Scientist: The target is the retrovirus-related Pol polyprotein from transposon TNT 1-94 of Benincaseae, possibly just one domain of it.

Its sequence is: MVTTKFEIERFNGGGDFTLWAKRIQAILSSQNALKDIQDPKNLPATMNEVDKQSMEETTYEILILNITDNVLRQVINENTTYEICEKLTALYDKKDLPSKLYMREKLFSFKMNQSKTLNENLDEFKKLTNEFNQLGEKLRAESEAAIFINSLHDTYKEVKSTLKYGRESVLVDVVITALKSKELELQLEEKNA

The starting design, a 94-residue minibinder, is: SKEFDRRFARIKKRIVKVLERLIPKVKNEERRADLKVLLKFLKNEEFRARVVARIALGMGERVFEKFPPEEVPEEEREEYEEVERLMEELKAMQ

Backbone model:
């Protein structure tokens, strides 16, 4: 039915760009036009010029009518809908460099809280690494372990030194095993004191 | 159709002419910028006339909703109201 009208809240530059973009992609998919905002290399080589033009017209209308005037002014000079979408992403995607730098600082400054159990600290650390990965950056397993080792409280300084200056890189599982062994050692020492 | 295309070409020429006279007189920066965007898009010759008309109507409606003619300075009002009237003519062609 060509008369179906898609109405969503227009993107004004200050709202949730990711959510708006997903809604636009759904509308374009329903019109068989989603490929028009993807890399032009992904268009079928057999697509004729009339179909390409019709798709571009459909996509352009959907994009322009679903942004407010202040956003429209930023993109009116772009030549294709693909370029419009790239510019919108560059201007409004909150996964920009400042957000990534903030999350990187938060993760790399993580320090174990001595008033929490080892498991509670591990859970908090895993929450941070998950949040970091959600920003589209992949944290290598060796880097994850190194960050966790650096976060260890002074109580574990012997373990920290051994793992940090050992001959081989370690993974988080090895660190956890060593910490559990040290906790048992410390508990026995306290009882015997 | 070719009938729509010919009618659109005539009304587009009139709208463009009035906009070109109006825009230099507009002192409000936002209104001037929005009218420039409308003018630039009306000159699009790549898309079918019905597509250009629908998009231009959407752009124009937003401008007149934001800046009602009775709130526009007297110096702009004659041409501003003429653009609104011509856009209503265009809407009636749909």
């Amino acid at each position: 039915m060509v008369t179906t009208k898609f109405e969503i809240e227009r993107f004004n530059g200050g709202g949730d760009f990711t959510l708006w973009a997903k809604r636009i992609q759904a509308i374009l998919s329903s019109q068989n036009a989603l490929k028009d905002i993807q890399d032009p290399k992904n268009l079928p080589a057999t697509m004729n010029e009339v179909d390409k033009q019709s798709m571009e017209e459909t996509t352009y209308e959907i994009l322009i009518l679903n942004i407010t005037d202040n956003v429209l002014r930023q993109v009116i000079n772009e030549n294709t809908t693909y370029e419009i979408c790239e510019k919108l992403t560059a201007l409004y995607d909150k996964k920009d460099l400042p957000s990534k730098l903030y999350m990187r600082e938060k993760l790399f400054s993580f320090k174990m809280n001595q008033s929490k159990t080892l498991n509670e600290n591990l859970d908090e650390f895993k929450k941070l690494t998950n949040e970091f990965n959600q920003l589209g950056e992949k944290l290598r397993a060796e880097s994850e372990a190194a960050i966790f080792i650096n976060s260890l409280h002074d109580t574990y300084k012997e373990v920290k030194s051994t793992l940090k200056y050992g001959r081989e890189s370690v993974l988080v599982d090895v660190v956890i095993t060593a910490l559990k062994s040290k906790e048992l050692e410390l508990q026995l020492e306290e009882k015997n004191a | 159709s070719k009938e729509f295309d010919r009618r659109f070409a005539r009304i587009k020429k009139r709208i463009v002419k009035v906009l070109e006279r109006l825009i230099p007189k507009v002192k409000n920066e936002e209104r001037r910028a929005d009218l420039k965007v409308l003018l630039k898009f009306l000159k699009n010759e790549e898309f079918r006339a019905r597509v250009v008309a629908r998009i231009a109507l959407g752009m124009g409606e937003r401008v007149f909703e934001k800046f009602p003619p009775e709130e526009v300075p007297e110096e702009e009002r004659e041409e501003y109201e003429e653009v609104e009237r011509l856009m209503e003519e265009l809407k009636a062609m749909q």

Where does it sit?

Colleague: On a mostly helical site, where the target's acidic Glu57, Glu61 and Asp69 and basic Arg73 accompany a largely nonpolar patch of Tyr60, Ile64, Leu72 and Ile76. Every structure and outcome here is computed, not measured.

Scientist: The first candidate mutates the binder with D34N, R48H and R54E. Asp34, Arg48 and Arg54 form salt bridges with the target's Arg73, Glu57 and Glu61, respectively. Does that hurt or help?

Colleague: It hurts predicted binding, and no reliable pose emerges. Asparagine and histidine probably give up charge pairing, while glutamate would repel Glu61. The start remains our working design.

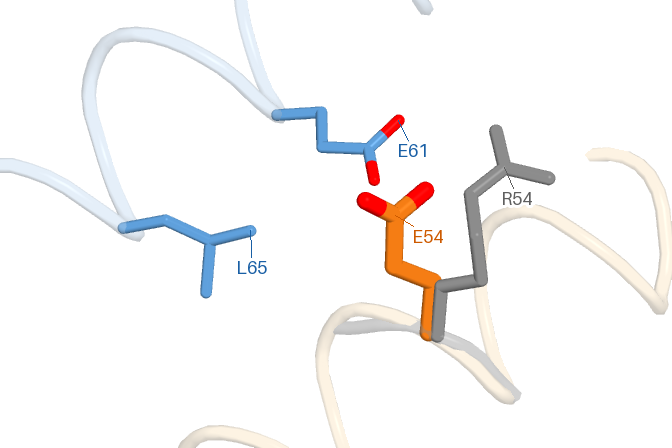
R54E near target Glu61 and Leu65, overlaid on the earlier pose, with the old side chain gray, the new one orange and target residues blue. Only one of the repeated predictions is pictured each time, with dashes for its possible hydrogen bonds; the text goes by what most predictions agree on, which may be fewer bonds.

Scientist: What do E30M, F47A and K66Q do to binding? Glu30 grazes the target's Arg73, Phe47 lies against its Glu56, Glu57 and Tyr60, and Lys66 pairs with its Asp69.

Colleague: They weaken predicted binding greatly, leaving the placement uncertain. Losing both a broad ring and a salt bridge could explain it.

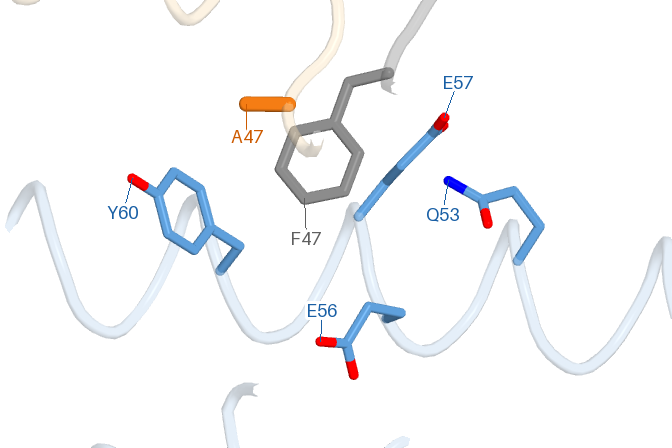
F47A with target Gln53, Glu56, Glu57 and Tyr60.

Scientist: Should I prioritize A33M, V37E and E46P? Ala33 brushes the target's Arg73, Val37 nestles against its Leu72, Arg73 and Ile76, and Glu46's backbone hydrogen-bonds to its Gln53.

Colleague: No, predicted binding falls sharply, with no dependable pose. Pressing a charge against nonpolar side chains is usually costly, and proline may reshape the binder's loop.

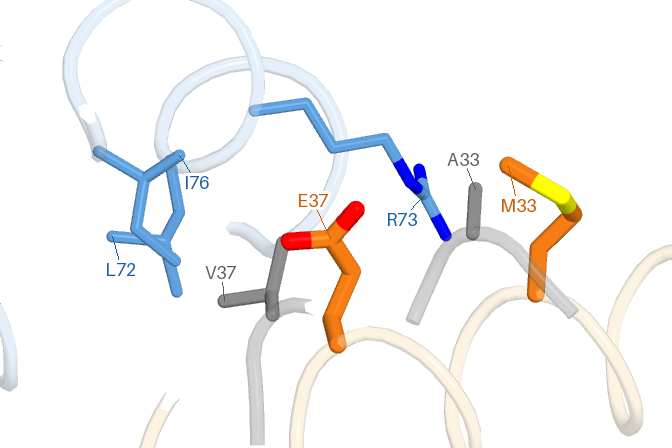
V37E and A33M with target Leu72, Arg73 and Ile76.

Scientist: Take F41Q, I55P and R62M. Phe41 touches the target's Tyr60, and Ile55 its Tyr60 and Glu61. Arg62 sits against the target's Arg10, pairs with Asp69 and hydrogen-bonds to Ile67's backbone. Do they hurt or help?

Colleague: They hurt badly in the prediction, and the docking is unresolved. Proline likely disrupts the binder's third helix, and methionine cannot replace arginine's polar bonds.

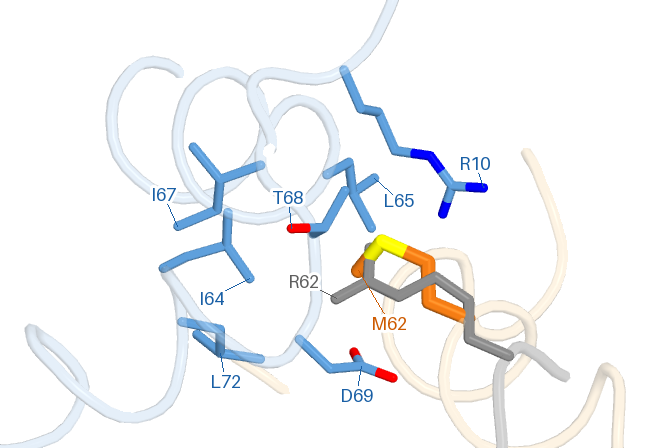
R62M overlaid on the earlier pose, near target Arg10, Ile67 and Asp69.

Scientist: What do K40D, F41M and F47W do? Lys40 rests on the target's Asn77, while both phenylalanines meet its Tyr60.

Colleague: Modelled binding weakens greatly, with no trustworthy pose. Reversing a charge and changing both rings may disturb the fit, but the individual effects can't be separated.

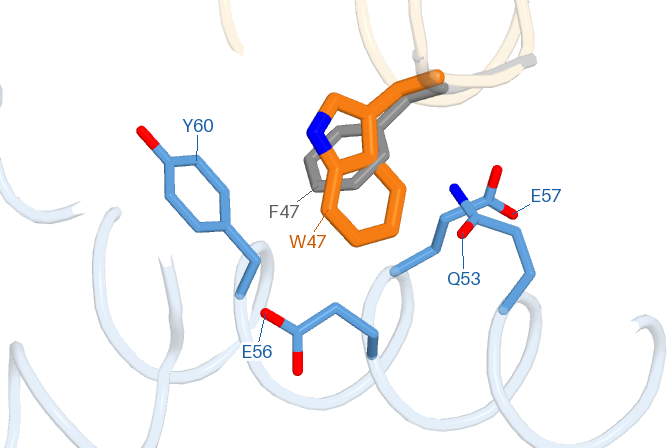
F47W overlaid on the earlier pose, near target Glu56, Glu57 and Tyr60.

Scientist: Should I prioritize V37S, K40R and V51P? Val37 and Lys40 cover the target's Leu72, Arg73, Ile76 and Asn77, and Val51 leans on its Glu57.

Colleague: No, expected binding drops steeply and the binder has no clear placement. Serine offers little nonpolar surface, and proline removes a backbone hydrogen-bond donor in the third helix.

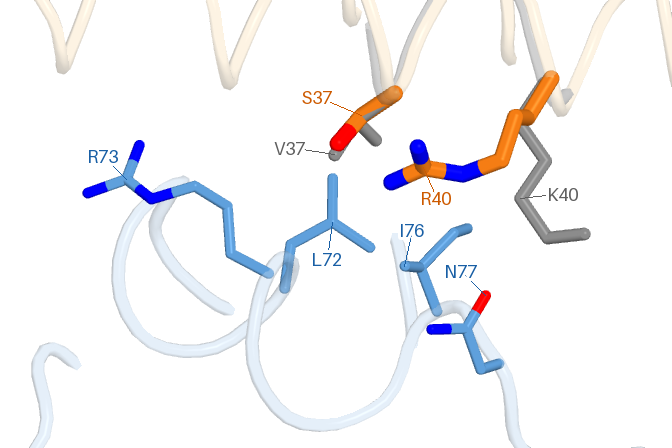
V37S and K40R overlaid on the earlier pose, near target Leu72, Arg73, Ile76 and Asn77.

Scientist: Do A33L, K40S and R48P hurt or help? Ala33 skims the target's Arg73, Lys40 touches its Asn77, and Arg48 holds its Glu57 through both side chain and backbone.

Colleague: They hurt predicted binding severely, and the pose is uncertain. Proline has neither a charge nor a backbone NH, so it could undo both links to Glu57.

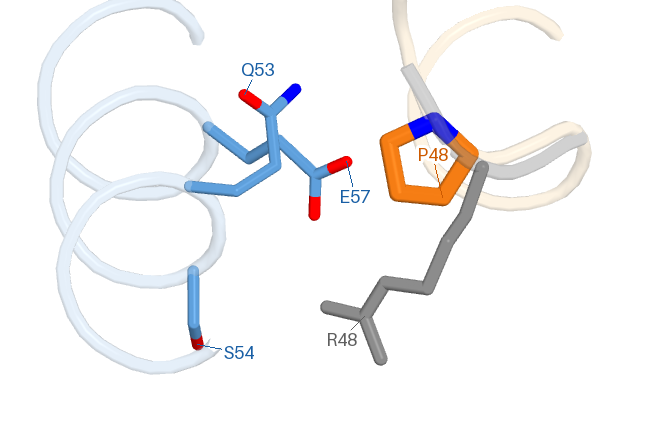
R48P overlaid on the earlier pose, near target Gln53, Ser54 and Glu57.

Scientist: What about F47M, V51A and R62D? Phe47 and Val51 flank the target's Glu57, and Arg62 pairs with its Asp69.

Colleague: Computed binding is much weaker, with no settled pose. Aspartate would face another acid, and the other mutations probably thin the packing around Glu57.

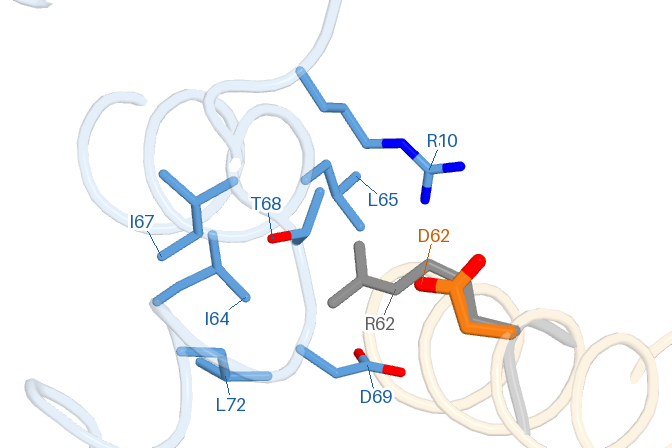
R62D overlaid on the earlier pose, near target Arg10, Ile67 and Asp69.

Scientist: Should I prioritize E30D with F41H? Glu30 only just reaches the target's Arg73, and Phe41 lies against its Tyr60.

Colleague: No, predicted binding falls, and the pose is unreliable. Histidine is smaller and more polar than phenylalanine, which may loosen the packing in this design. We still work from the start.

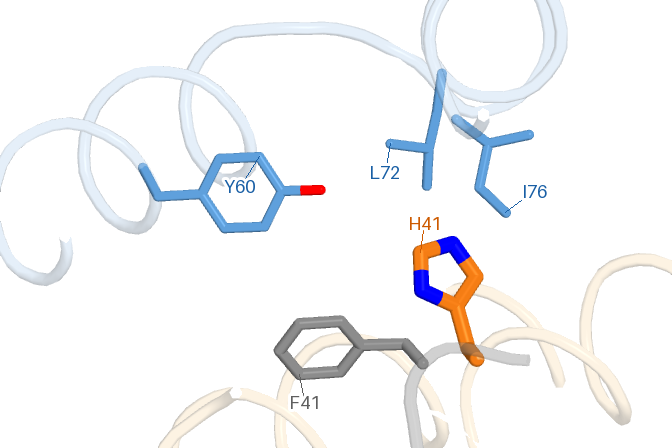
F41H with target Tyr60, Leu72 and Ile76.

Scientist: Do V18A, M59L and E79D hurt or help? Met59 touches the target's Leu72, while Val18 and Glu79 make no lasting contact.

Colleague: They help predicted binding, and this becomes the working design. Leu59 meets the target's Ile64 as well as Leu72, and the binder's Phe41 gains both as neighbors. Lys40 now hydrogen-bonds to Asn77 instead of resting on it. Branched leucine may organize the nonpolar patch better, though the other two mutations, still away from the target, could act through the fold.

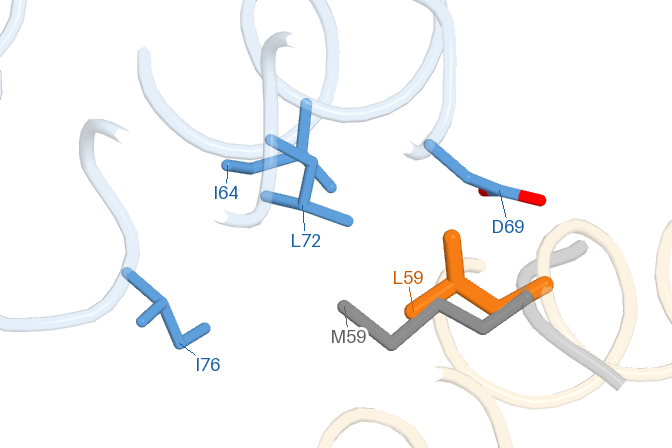
M59L with target Ile64, Asp69, Leu72 and Ile76.

Scientist: What do A33L, R54E and R62Y do on top of that? Ala33 grazes the target's Arg73, and Arg54 pairs with its Glu61. Arg62 pairs with Asp69 and now hydrogen-bonds to the target backbone at Ile64, Leu65 and Ile67.

Colleague: They weaken predicted binding greatly, with no credible pose. Glutamate again confronts Glu61, and tyrosine is unlikely to reproduce arginine's fan of hydrogen bonds.

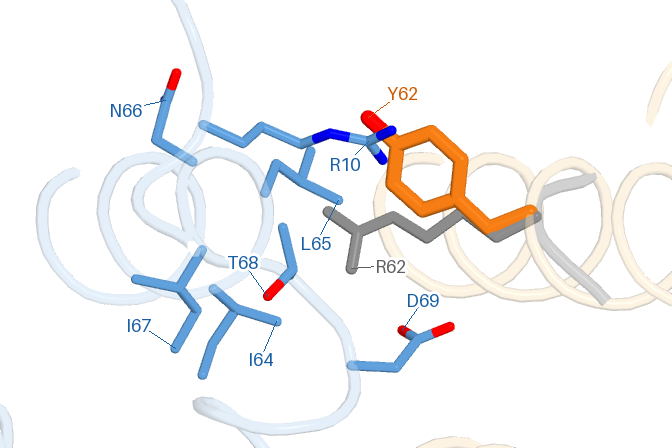
R62Y overlaid on the earlier pose, near target Ile64, Leu65, Ile67 and Asp69.

Scientist: Should I prioritize E30D, V37I and F41H? Glu30 brushes the target's Arg73, Val37 meets its Leu72 and Ile76, and Phe41 spans its Tyr60, Ile64, Leu72 and Ile76.

Colleague: Yes, predicted binding rises, so all three join the working design. Asp30 forms a salt bridge with Arg73, Ile37 reaches Arg73 alongside Leu72 and Ile76, and His41 hydrogen-bonds and packs with Tyr60 alone. Lys40 loses its bond to Asn77, and Leu59 its contact with Leu72.

E30D and F41H fared worse earlier, so context matters. The larger isoleucine may cover surface that histidine vacates, but V18A, M59L and E79D are also present now, so V37I can't take sole credit.

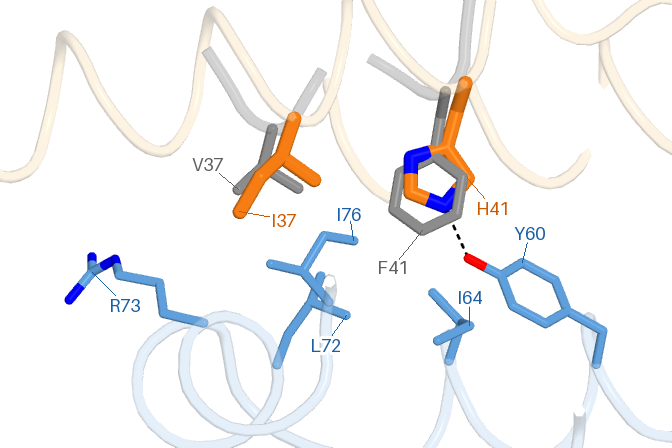
F41H and V37I with target Tyr60, Ile64, Leu72, Arg73 and Ile76.

Scientist: Do F47M, R54Y and K66Y hurt or help? Phe47 covers the target's Glu56, Glu57 and Tyr60, while Arg54 and Lys66 pair with its Glu61 and Asp69.

Colleague: They hurt modelled binding heavily, leaving the docking in doubt. Neutral tyrosines cannot supply those salt bridges, and methionine lacks the flat ring that probably suits Tyr60.

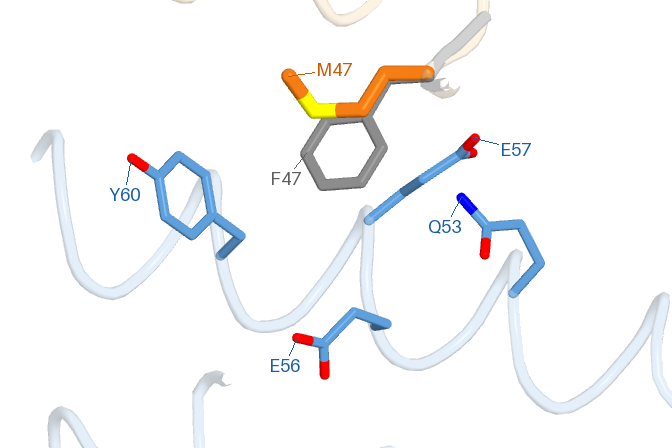
F47M overlaid on the earlier pose, near target Glu56, Glu57 and Tyr60.

Scientist: What do K12R and F47W do? Lys12 has no stable contact with the target, and Phe47 still lies against its Glu56, Glu57 and Tyr60.

Colleague: They strengthen predicted binding, and both enter the working design. Arg12 stays off the interface, while Trp47 keeps Glu57 and Tyr60 but leaves Glu56. The binder's Arg48 gains packing and hydrogen bonds with the target's Ser54, and Glu46 loses its bond to Gln53.

The bigger ring may reseat the loop, although K12R could contribute. Tryptophan's earlier poor showing may therefore reflect K40D, F41M or the older background.

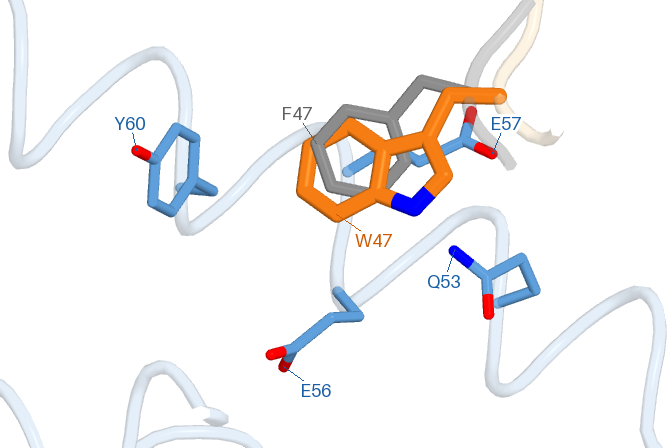
F47W with target Gln53, Glu56, Glu57 and Tyr60.

Scientist: Should I prioritize A33W, W47K and R62H? Ala33 skims the target's Arg73, Trp47 rests on its Glu57 and Tyr60, and Arg62 holds its Asp69 and nearby backbone.

Colleague: No, predicted binding falls sharply, without a dependable pose. Lysine gives up the aromatic face, histidine probably lacks arginine's reach and charge, and tryptophan may crowd Arg73.

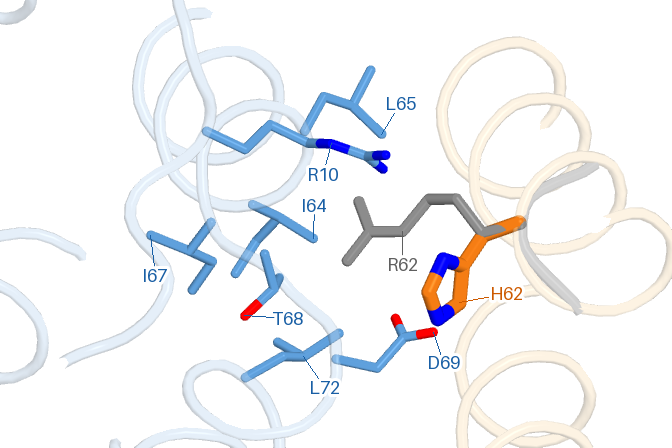
R62H overlaid on the earlier pose, near target Arg10, Ile64, Ile67 and Asp69.

Scientist: Do K40Y and V51N hurt or help? Lys40 now hydrogen-bonds to the backbone of the target's Ile76, and Val51 leans on its Glu57.

Colleague: They hurt expected binding greatly, and no clear pose appears. Rigid tyrosine may miss that backbone, and polar asparagine may fit valine's place poorly.

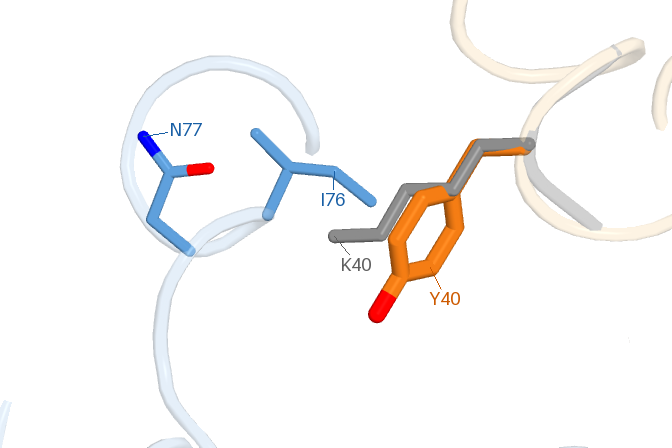
K40Y overlaid on the earlier pose, near target Ile76 and Asn77.

Scientist: Which design is best overall?

Colleague: The working design carrying K12R, V18A, E30D, V37I, F41H, F47W, M59L and E79D. It is predicted to bind far better than the start, with a confidently modelled interface.

Its sequence is: SKEFDRRFARIRKRIVKALERLIPKVKNEDRRADLKILLKHLKNEEWRARVVARIALGLGERVFEKFPPEEVPEEEREDYEEVERLMEELKAMQ

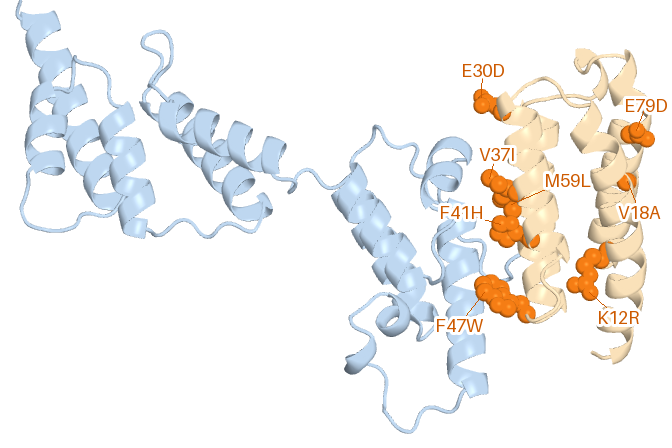
The final complex, with the target pale blue, the binder pale orange and side chains that differ from the start as orange spheres.

Scientist: So what does this target want from a binder?

Colleague: The predictions favor matched charges around a snug, largely nonpolar center. The binder's Arg48, Arg54, Arg62 and Lys66 answer the target's Glu57, Glu61 and Asp69, with Arg62 and Lys40 also hydrogen-bonding to target backbone. The binder's Asp30 and Asp34 answer Arg73.

For packing, they favor an aromatic ring at binder position 47 and branched nonpolar side chains at 37, 51 and 55. Histidine at 41 can hydrogen-bond to the target's Tyr60, but it does well only in the design that also has Ile37 and Leu59.

The mutations come in groups, so single-position lessons are inferences. Still, the predictions argue against prolines in the contacting loop or third helix, polar residues at 37 or 51, giving up the ring at 47, and removing or reversing the positive charges that face the target's acids.